# Designing an antibody against a bacterial four helix bundle protein

Target sequence: MARARYDLEDRLIDFAVQVCLLIDRFPSTPIAKHVATQITRSGTSPFANYGEAQGAESRQDFVHKLRVCLKELRETQAWLKFVQRMNLCPDDVVAVREECNELVAIVVASVRTASGKCKMSNVQ

Starting antibody Fv, numbered sequentially along each chain: VH: QITLKESGPTLVKPTQTLTLTCTVSGFSLTDDDVNWIRQPPGKALEWLGVIWAEGGTNYNAAFMSRLTITKDNSKNQVVLTMNNMDPVDTATYYCAREDLETAITAFDYWGQGTLVTVSS VL: DIQMTQSPSSLSASVGDRVTITCKASQDIIFFLAWYQQKPGKAPKLLIYDADDRFTGVPDRFSGSGYGTDFTFTISSLQPEDIATYFCQQQRSDTYTFGQGTKLEIK

Predicted starting complex, target first:
């Protein structure tokens, strides 16, 4: 059962930790503090929304929570791109960007799988 | 390989209801989102709304009172219904795909569009 | 809604010229911006997404840059087939909005 104990929620939590550790490396400039605030919110939101999705009351509610998770991952992608271009943290950002990209792909796959189990959606 | 094609009437009288169908190929309506966009002659593109892979919708507030988007996944069809048409609604209407794989809000494939003229 | 303002509204240039079009957002959109090409009588085609990422199959003479509220689209060496109207589109809000377009003509 060890494989079942390290799941997507655990991976999203670990990603949030990676984001927070990048922030510890930021300089104490106004722009770095602004980015730190933004990426802290967007980088930690995905695991929280995924956790709520696991308790969803319907498939539609589950997919809605996954889309919120996805939106926050995409915002985090954008901030990580900004961090790299501004050279706010030169050591680790590439690896964190790569993990973010993989998480986006996994959540997209989860949305598609859940959507495919719907026989009819908003059909007239 | 990925295609979208709009079909429906090209002439509608004021106050009538417009119904347009977007038929898709090369992807599943359960995998990606489909948007409707229009372009009045000589004017900017206007986003109308989206139907998501899971069946939820989001509409531009300017149109939401008279706009409905539905789909039939098994028929590969997305349907736009717009009530109470007015001459200012004369435009070319497009459907376009939003690819979930990139998780980027961009319209990567568009239909050829259909011109709908609203006049007496 | 986030308003997108393009400059210039129209542009005339010679084959081989470097062409630059700008797009300004009324609110911060980070990198959530796309550029489309619309040739006369045709549907728009995606060129650039996420401000500077080229879509598959798009020639490398097309590029984008910028962040926040100020964005630039560049054609490094104008070709005759590039006659079109170019649109920016913001992707950050739940209501998608387009720039008014820039009409590009040869000569």

All structures and effects here are computed rather than measured, with each outcome drawn from a comparison of predicted interfaces.

## The heavy loops around target Arg67

Q: Heavy Leu100 rests against target Arg67. What does heavy L100Y do?

A: It ranks far worse than the starting design and yields no reliable pose. The larger, more rigid ring may not fit.

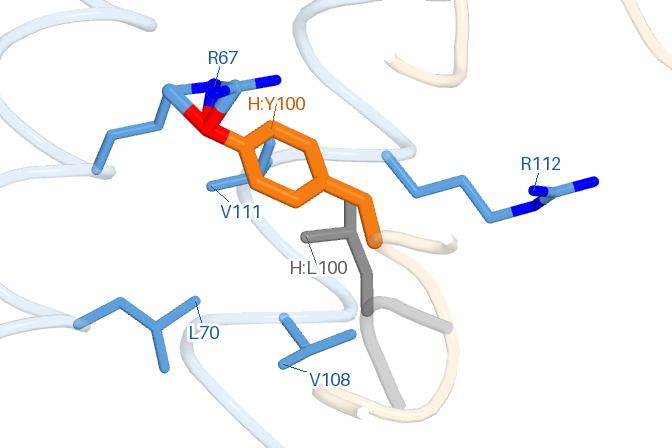
Heavy L100Y near target Arg67 and Val108, with the old side chain gray, the new one orange and target residues blue. Each close-up shows one of several predicted models, with close polar atoms joined by dashes; some don't hold up in repeat predictions, and the text doesn't count them.

Q: Heavy Asp31 touches target Arg112, heavy Glu54 and Leu100 meet target Arg67, and light Phe32 covers target Arg74, Glu75 and Ala78. How does heavy D31N+E54D+L100I with light F32I fare?

A: The set is predicted to destabilize the complex greatly. The pose is uncertain, and no single substitution can be blamed.

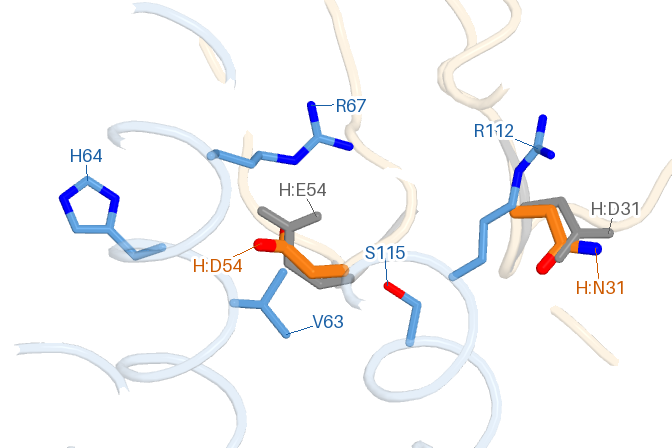
Heavy D31N+E54D, overlaid on the parent pose, near target Arg67 and Arg112.

Q: Heavy Glu54 forms a salt bridge with target Arg67, heavy Thr105 grazes target Arg74, and light Phe55 and Gln91 have no lasting contacts. What about heavy E54D+T105L with light F55A+Q91Y?

A: This trial ranks far worse, without a dependable pose. The shorter aspartate may reach the arginine poorly, though its effect is not isolated.

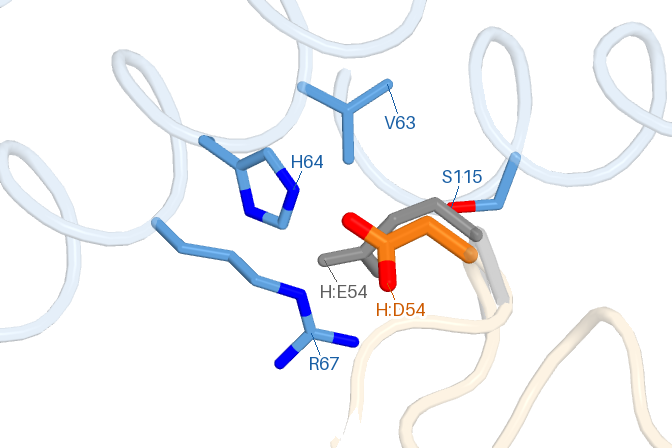
Heavy E54D near target Val63, Arg67 and Ser115.

Q: Heavy Asp33 also pairs with target Arg67. What follows from heavy D33E?

A: Predicted binding is much worse, and the antibody cannot be placed reliably. Since the charge is unchanged, side-chain length probably matters.

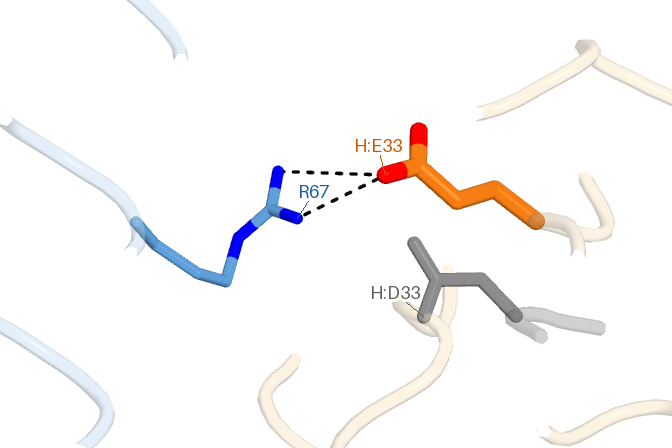
Heavy D33E beside target Arg67.

Q: Heavy Ala53 brushes target Arg67 and Ser115, while heavy Glu54 bonds to both and touches target Val63. How does heavy A53L+E54L rank?

A: Far worse, with no settled pose. Leucine cannot form the salt bridge, and the added bulk may crowd the loop.

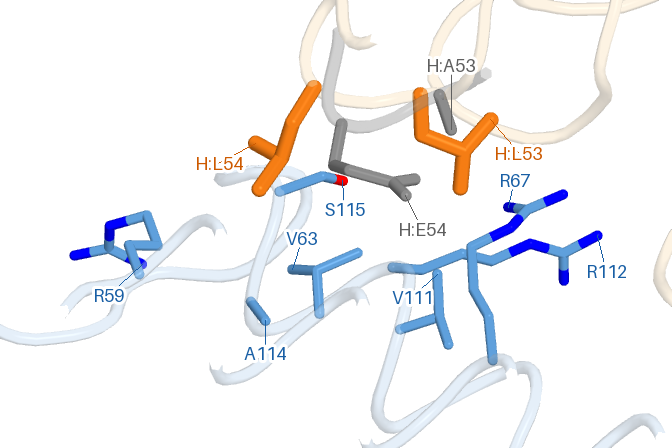
Heavy A53L+E54L near target Val63, Arg67 and Ser115.

## The light loops and heavy CDR3 around target Arg74

Q: Light Phe32 lies across target Arg74, Glu75 and Ala78, whereas light Gln91 has no regular target partner. What does light F32D+Q91Y do?

A: It ranks better and becomes the parent sequence. Neither new residue touches the target consistently, and heavy Leu100 moves its packing from target Arg67 to Val108. These contacts do not clearly explain the gain.

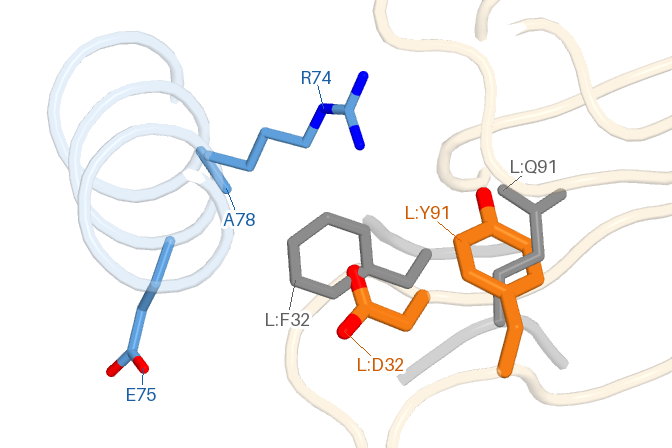
Light F32D+Q91Y with target Arg74, Glu75 and Ala78.

Q: Heavy Leu100 now touches target Val108 and shares a backbone hydrogen bond with target Arg74, as light Asp50 does with target Lys81. What happens with heavy L100Y and light D50N?

A: The variant is predicted to bind far worse, and its pose is unresolved. Tyrosine is the likelier cause, given its effect alone, but the lost charge may contribute.

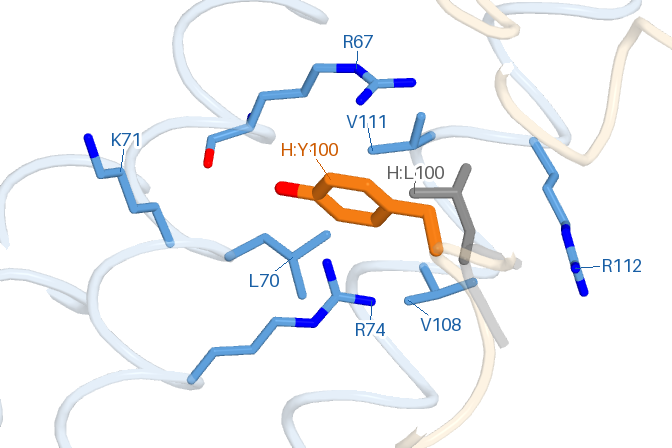
Heavy L100Y, overlaid on the parent pose, near target Arg74 and Val108.

Q: Heavy Ile104 makes no persistent target contact. How does heavy I104L fare?

A: It is predicted to stabilize the complex and joins the parent sequence. The leucine just grazes target Arg74, while light Ile30 gains packing against target Ala78. Different branching may help the neighboring loops settle.

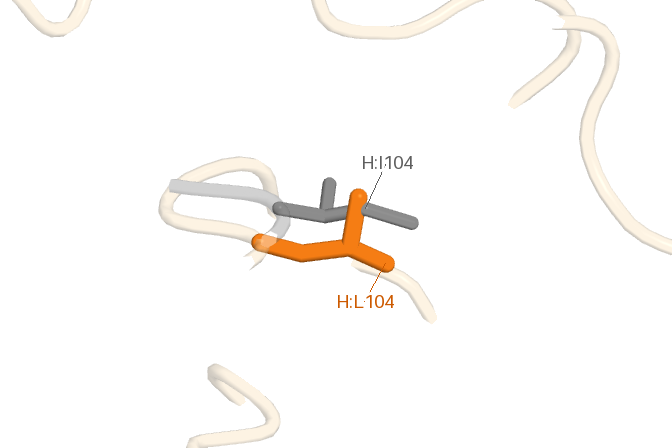
Heavy I104L, with no target residue close enough to draw.

Q: Neither heavy Asn58 nor light Asp32 engages the target steadily. What comes of heavy N58D with light D32F?

A: The pair ranks far worse. Light Phe32 regains its three contacts, and heavy Asp58 finds no stable target partner. Light Ile30 replaces light Arg92 in packing against target Glu75, and heavy Leu100 leaves target Val108. The lost packing or the new heavy-chain charge could be responsible.

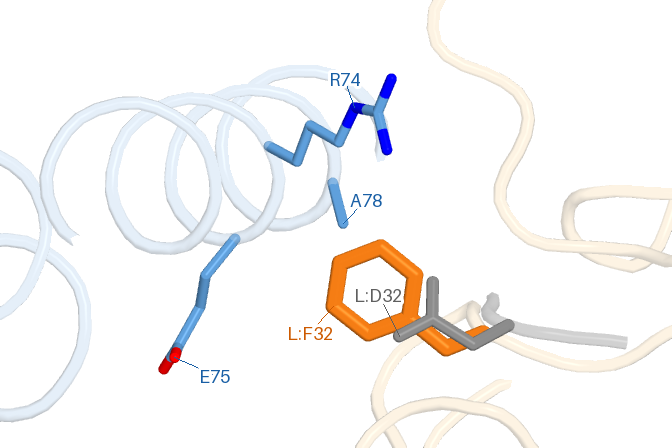
Light D32F near target Arg74, Glu75 and Ala78.

Q: Heavy Trp52 leans on target Arg67, and light Phe31 on target Lys81 and Phe82. Heavy Glu98 and light Asp32 lack steady contacts. What about heavy W52L+E98I with light F31L+D32F?

A: Predicted binding improves, and all four enter the parent sequence. Heavy Leu52 still touches target Arg67, light Leu31 keeps only target Lys81, and light Phe32 recovers its patch. Light Ile30 again replaces light Arg92 in packing against target Glu75, and heavy Thr105 loses its packing against target Arg74. Heavy Ile98 has no steady target contact but might support its loop. Credit cannot be divided among the four.

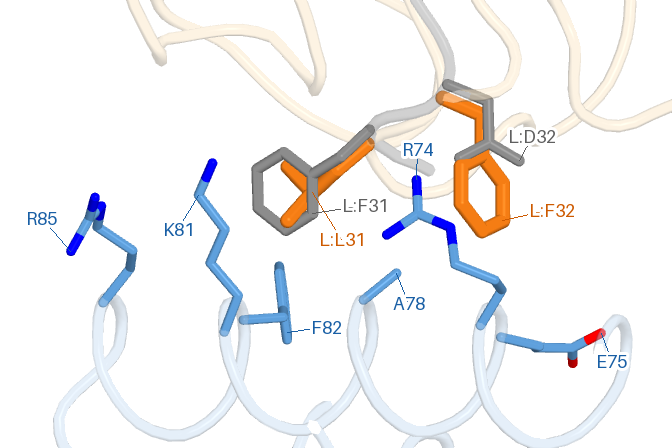
Light F31L+D32F near target Arg74, Ala78, Lys81 and Phe82.

Q: Light Phe32 once more covers target Arg74, Glu75 and Ala78. What does light F32N do alone?

A: It ranks worse. Asparagine only skims target Ala78, and light Ile30 loses target Glu75. The ring's broad surface seems useful in this parent sequence, although the earlier mixed results suggest that its value may depend on other positions.

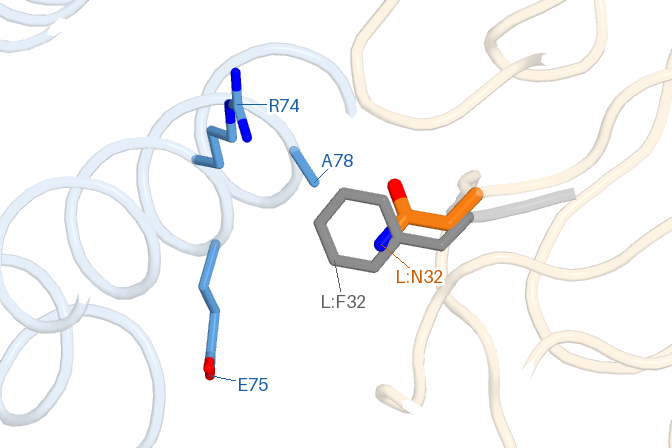
Light F32N near target Arg74, Glu75 and Ala78.

## Salt bridges at target Arg112, Lys71 and Arg67

Q: Heavy Glu101 pairs with target Arg112, and light Asp94 with target Lys71. Light Ile30 touches target Glu75, Ala78 and Trp79, and light Leu31 meets target Lys81. How does heavy E101G with light I30L+L31F+D94R fare?

A: A large destabilization is predicted. The pose shifts, both salt bridges vanish, and several other contacts are lost. Light Leu30 retains only target Trp79, while light Phe31 meets target Ala78 and Phe82. Removing two acids that face basic residues, one by charge reversal, plausibly contributes.

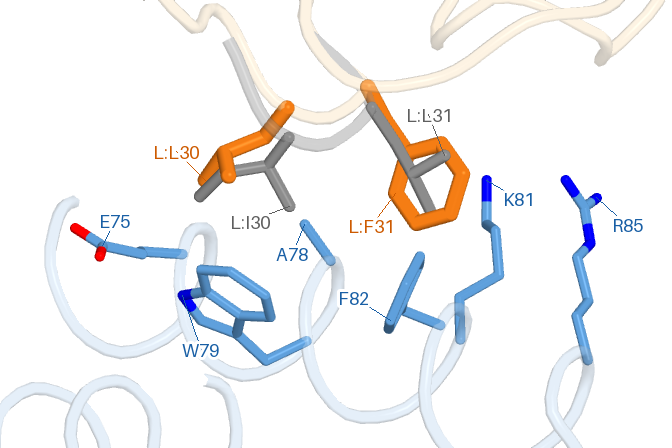
Light I30L+L31F near target Ala78, Trp79 and Phe82.

Q: Heavy Thr30 sits against target Ser115 and Gly116, and heavy Asp33 pairs with target Arg67. What follows from heavy T30S+D33Q?

A: The variant ranks far worse and has no trustworthy pose. Glutamine is longer than aspartate and uncharged, so it may disrupt the pairing, though threonine's lost methyl group could also matter.

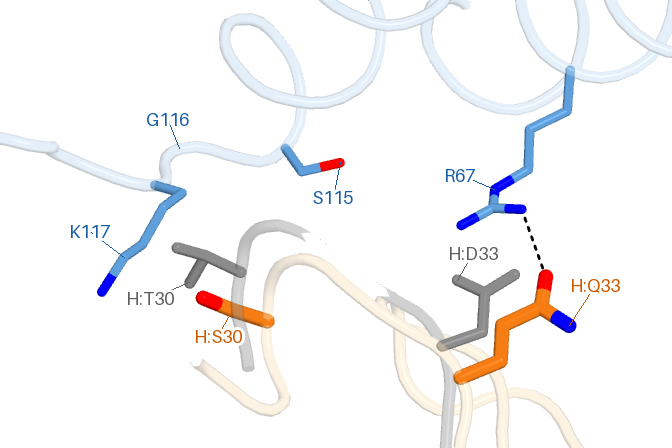
Heavy T30S+D33Q near target Arg67, Ser115 and Gly116.

Q: Heavy Asp32 pairs with target Arg112, heavy Leu52 and Glu54 meet target Arg67, and light Ile30 touches target Glu75, Ala78 and Trp79. What does heavy D32Q+L52E+E54L with light I30D do?

A: It is predicted to bind far worse, with no clear placement. Possible causes include removing two salt-bridging acids and putting a negative charge beside target Glu75.

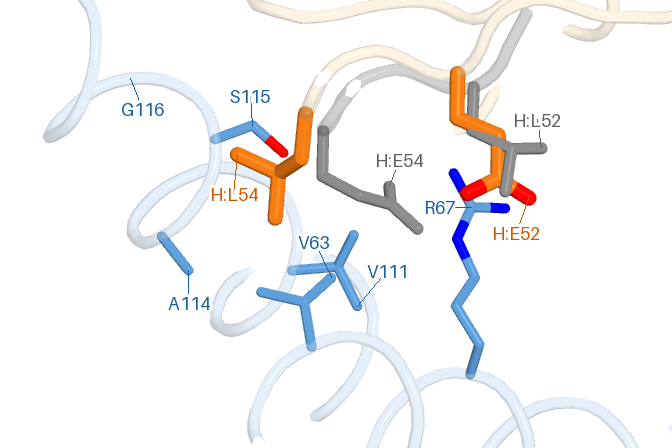
Heavy L52E+E54L, overlaid on the parent pose, near target Val63, Arg67 and Ser115.

## The whole interface

The best design carries heavy W52L+E98I+I104L and light F31L+Q91Y. It ranks far better than the start, and its interface is predicted with confidence.

Final sequence: VH: QITLKESGPTLVKPTQTLTLTCTVSGFSLTDDDVNWIRQPPGKALEWLGVILAEGGTNYNAAFMSRLTITKDNSKNQVVLTMNNMDPVDTATYYCARIDLETALTAFDYWGQGTLVTVSS VL: DIQMTQSPSSLSASVGDRVTITCKASQDIILFLAWYQQKPGKAPKLLIYDADDRFTGVPDRFSGSGYGTDFTFTISSLQPEDIATYFCQQYRSDTYTFGQGTKLEIK

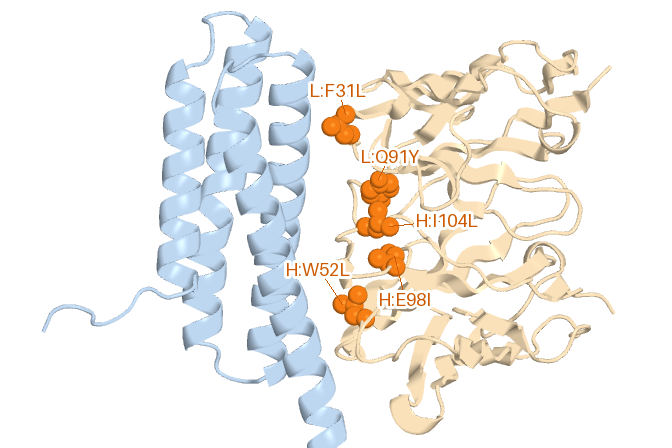
The final complex, with the target pale blue, the antibody pale orange and side chains that differ from the start as orange spheres.

The predictions favor acidic side chains facing this target's basic residues. Heavy Asp33 and Glu54 pair with target Arg67, and heavy Asp32, Asp99 and Glu101 with target Arg112. Light Asp50, Asp52, Asp53 and Asp94 together engage target Lys71, Arg74, Lys81 and Arg85. Of these acids, only heavy Asp33 is tested alone.

They also favor hydrophobic packing among those charges: leucines at heavy 52, 100 and 104, and light Ile30, Leu31 and Phe32 along the target helix from Arg74 to Lys81. They argue against tyrosine at heavy 100, a longer side chain at heavy 33 and asparagine at light 32. Less directly, the combined substitutions argue against shortening heavy Glu54 or removing salt-bridging acids.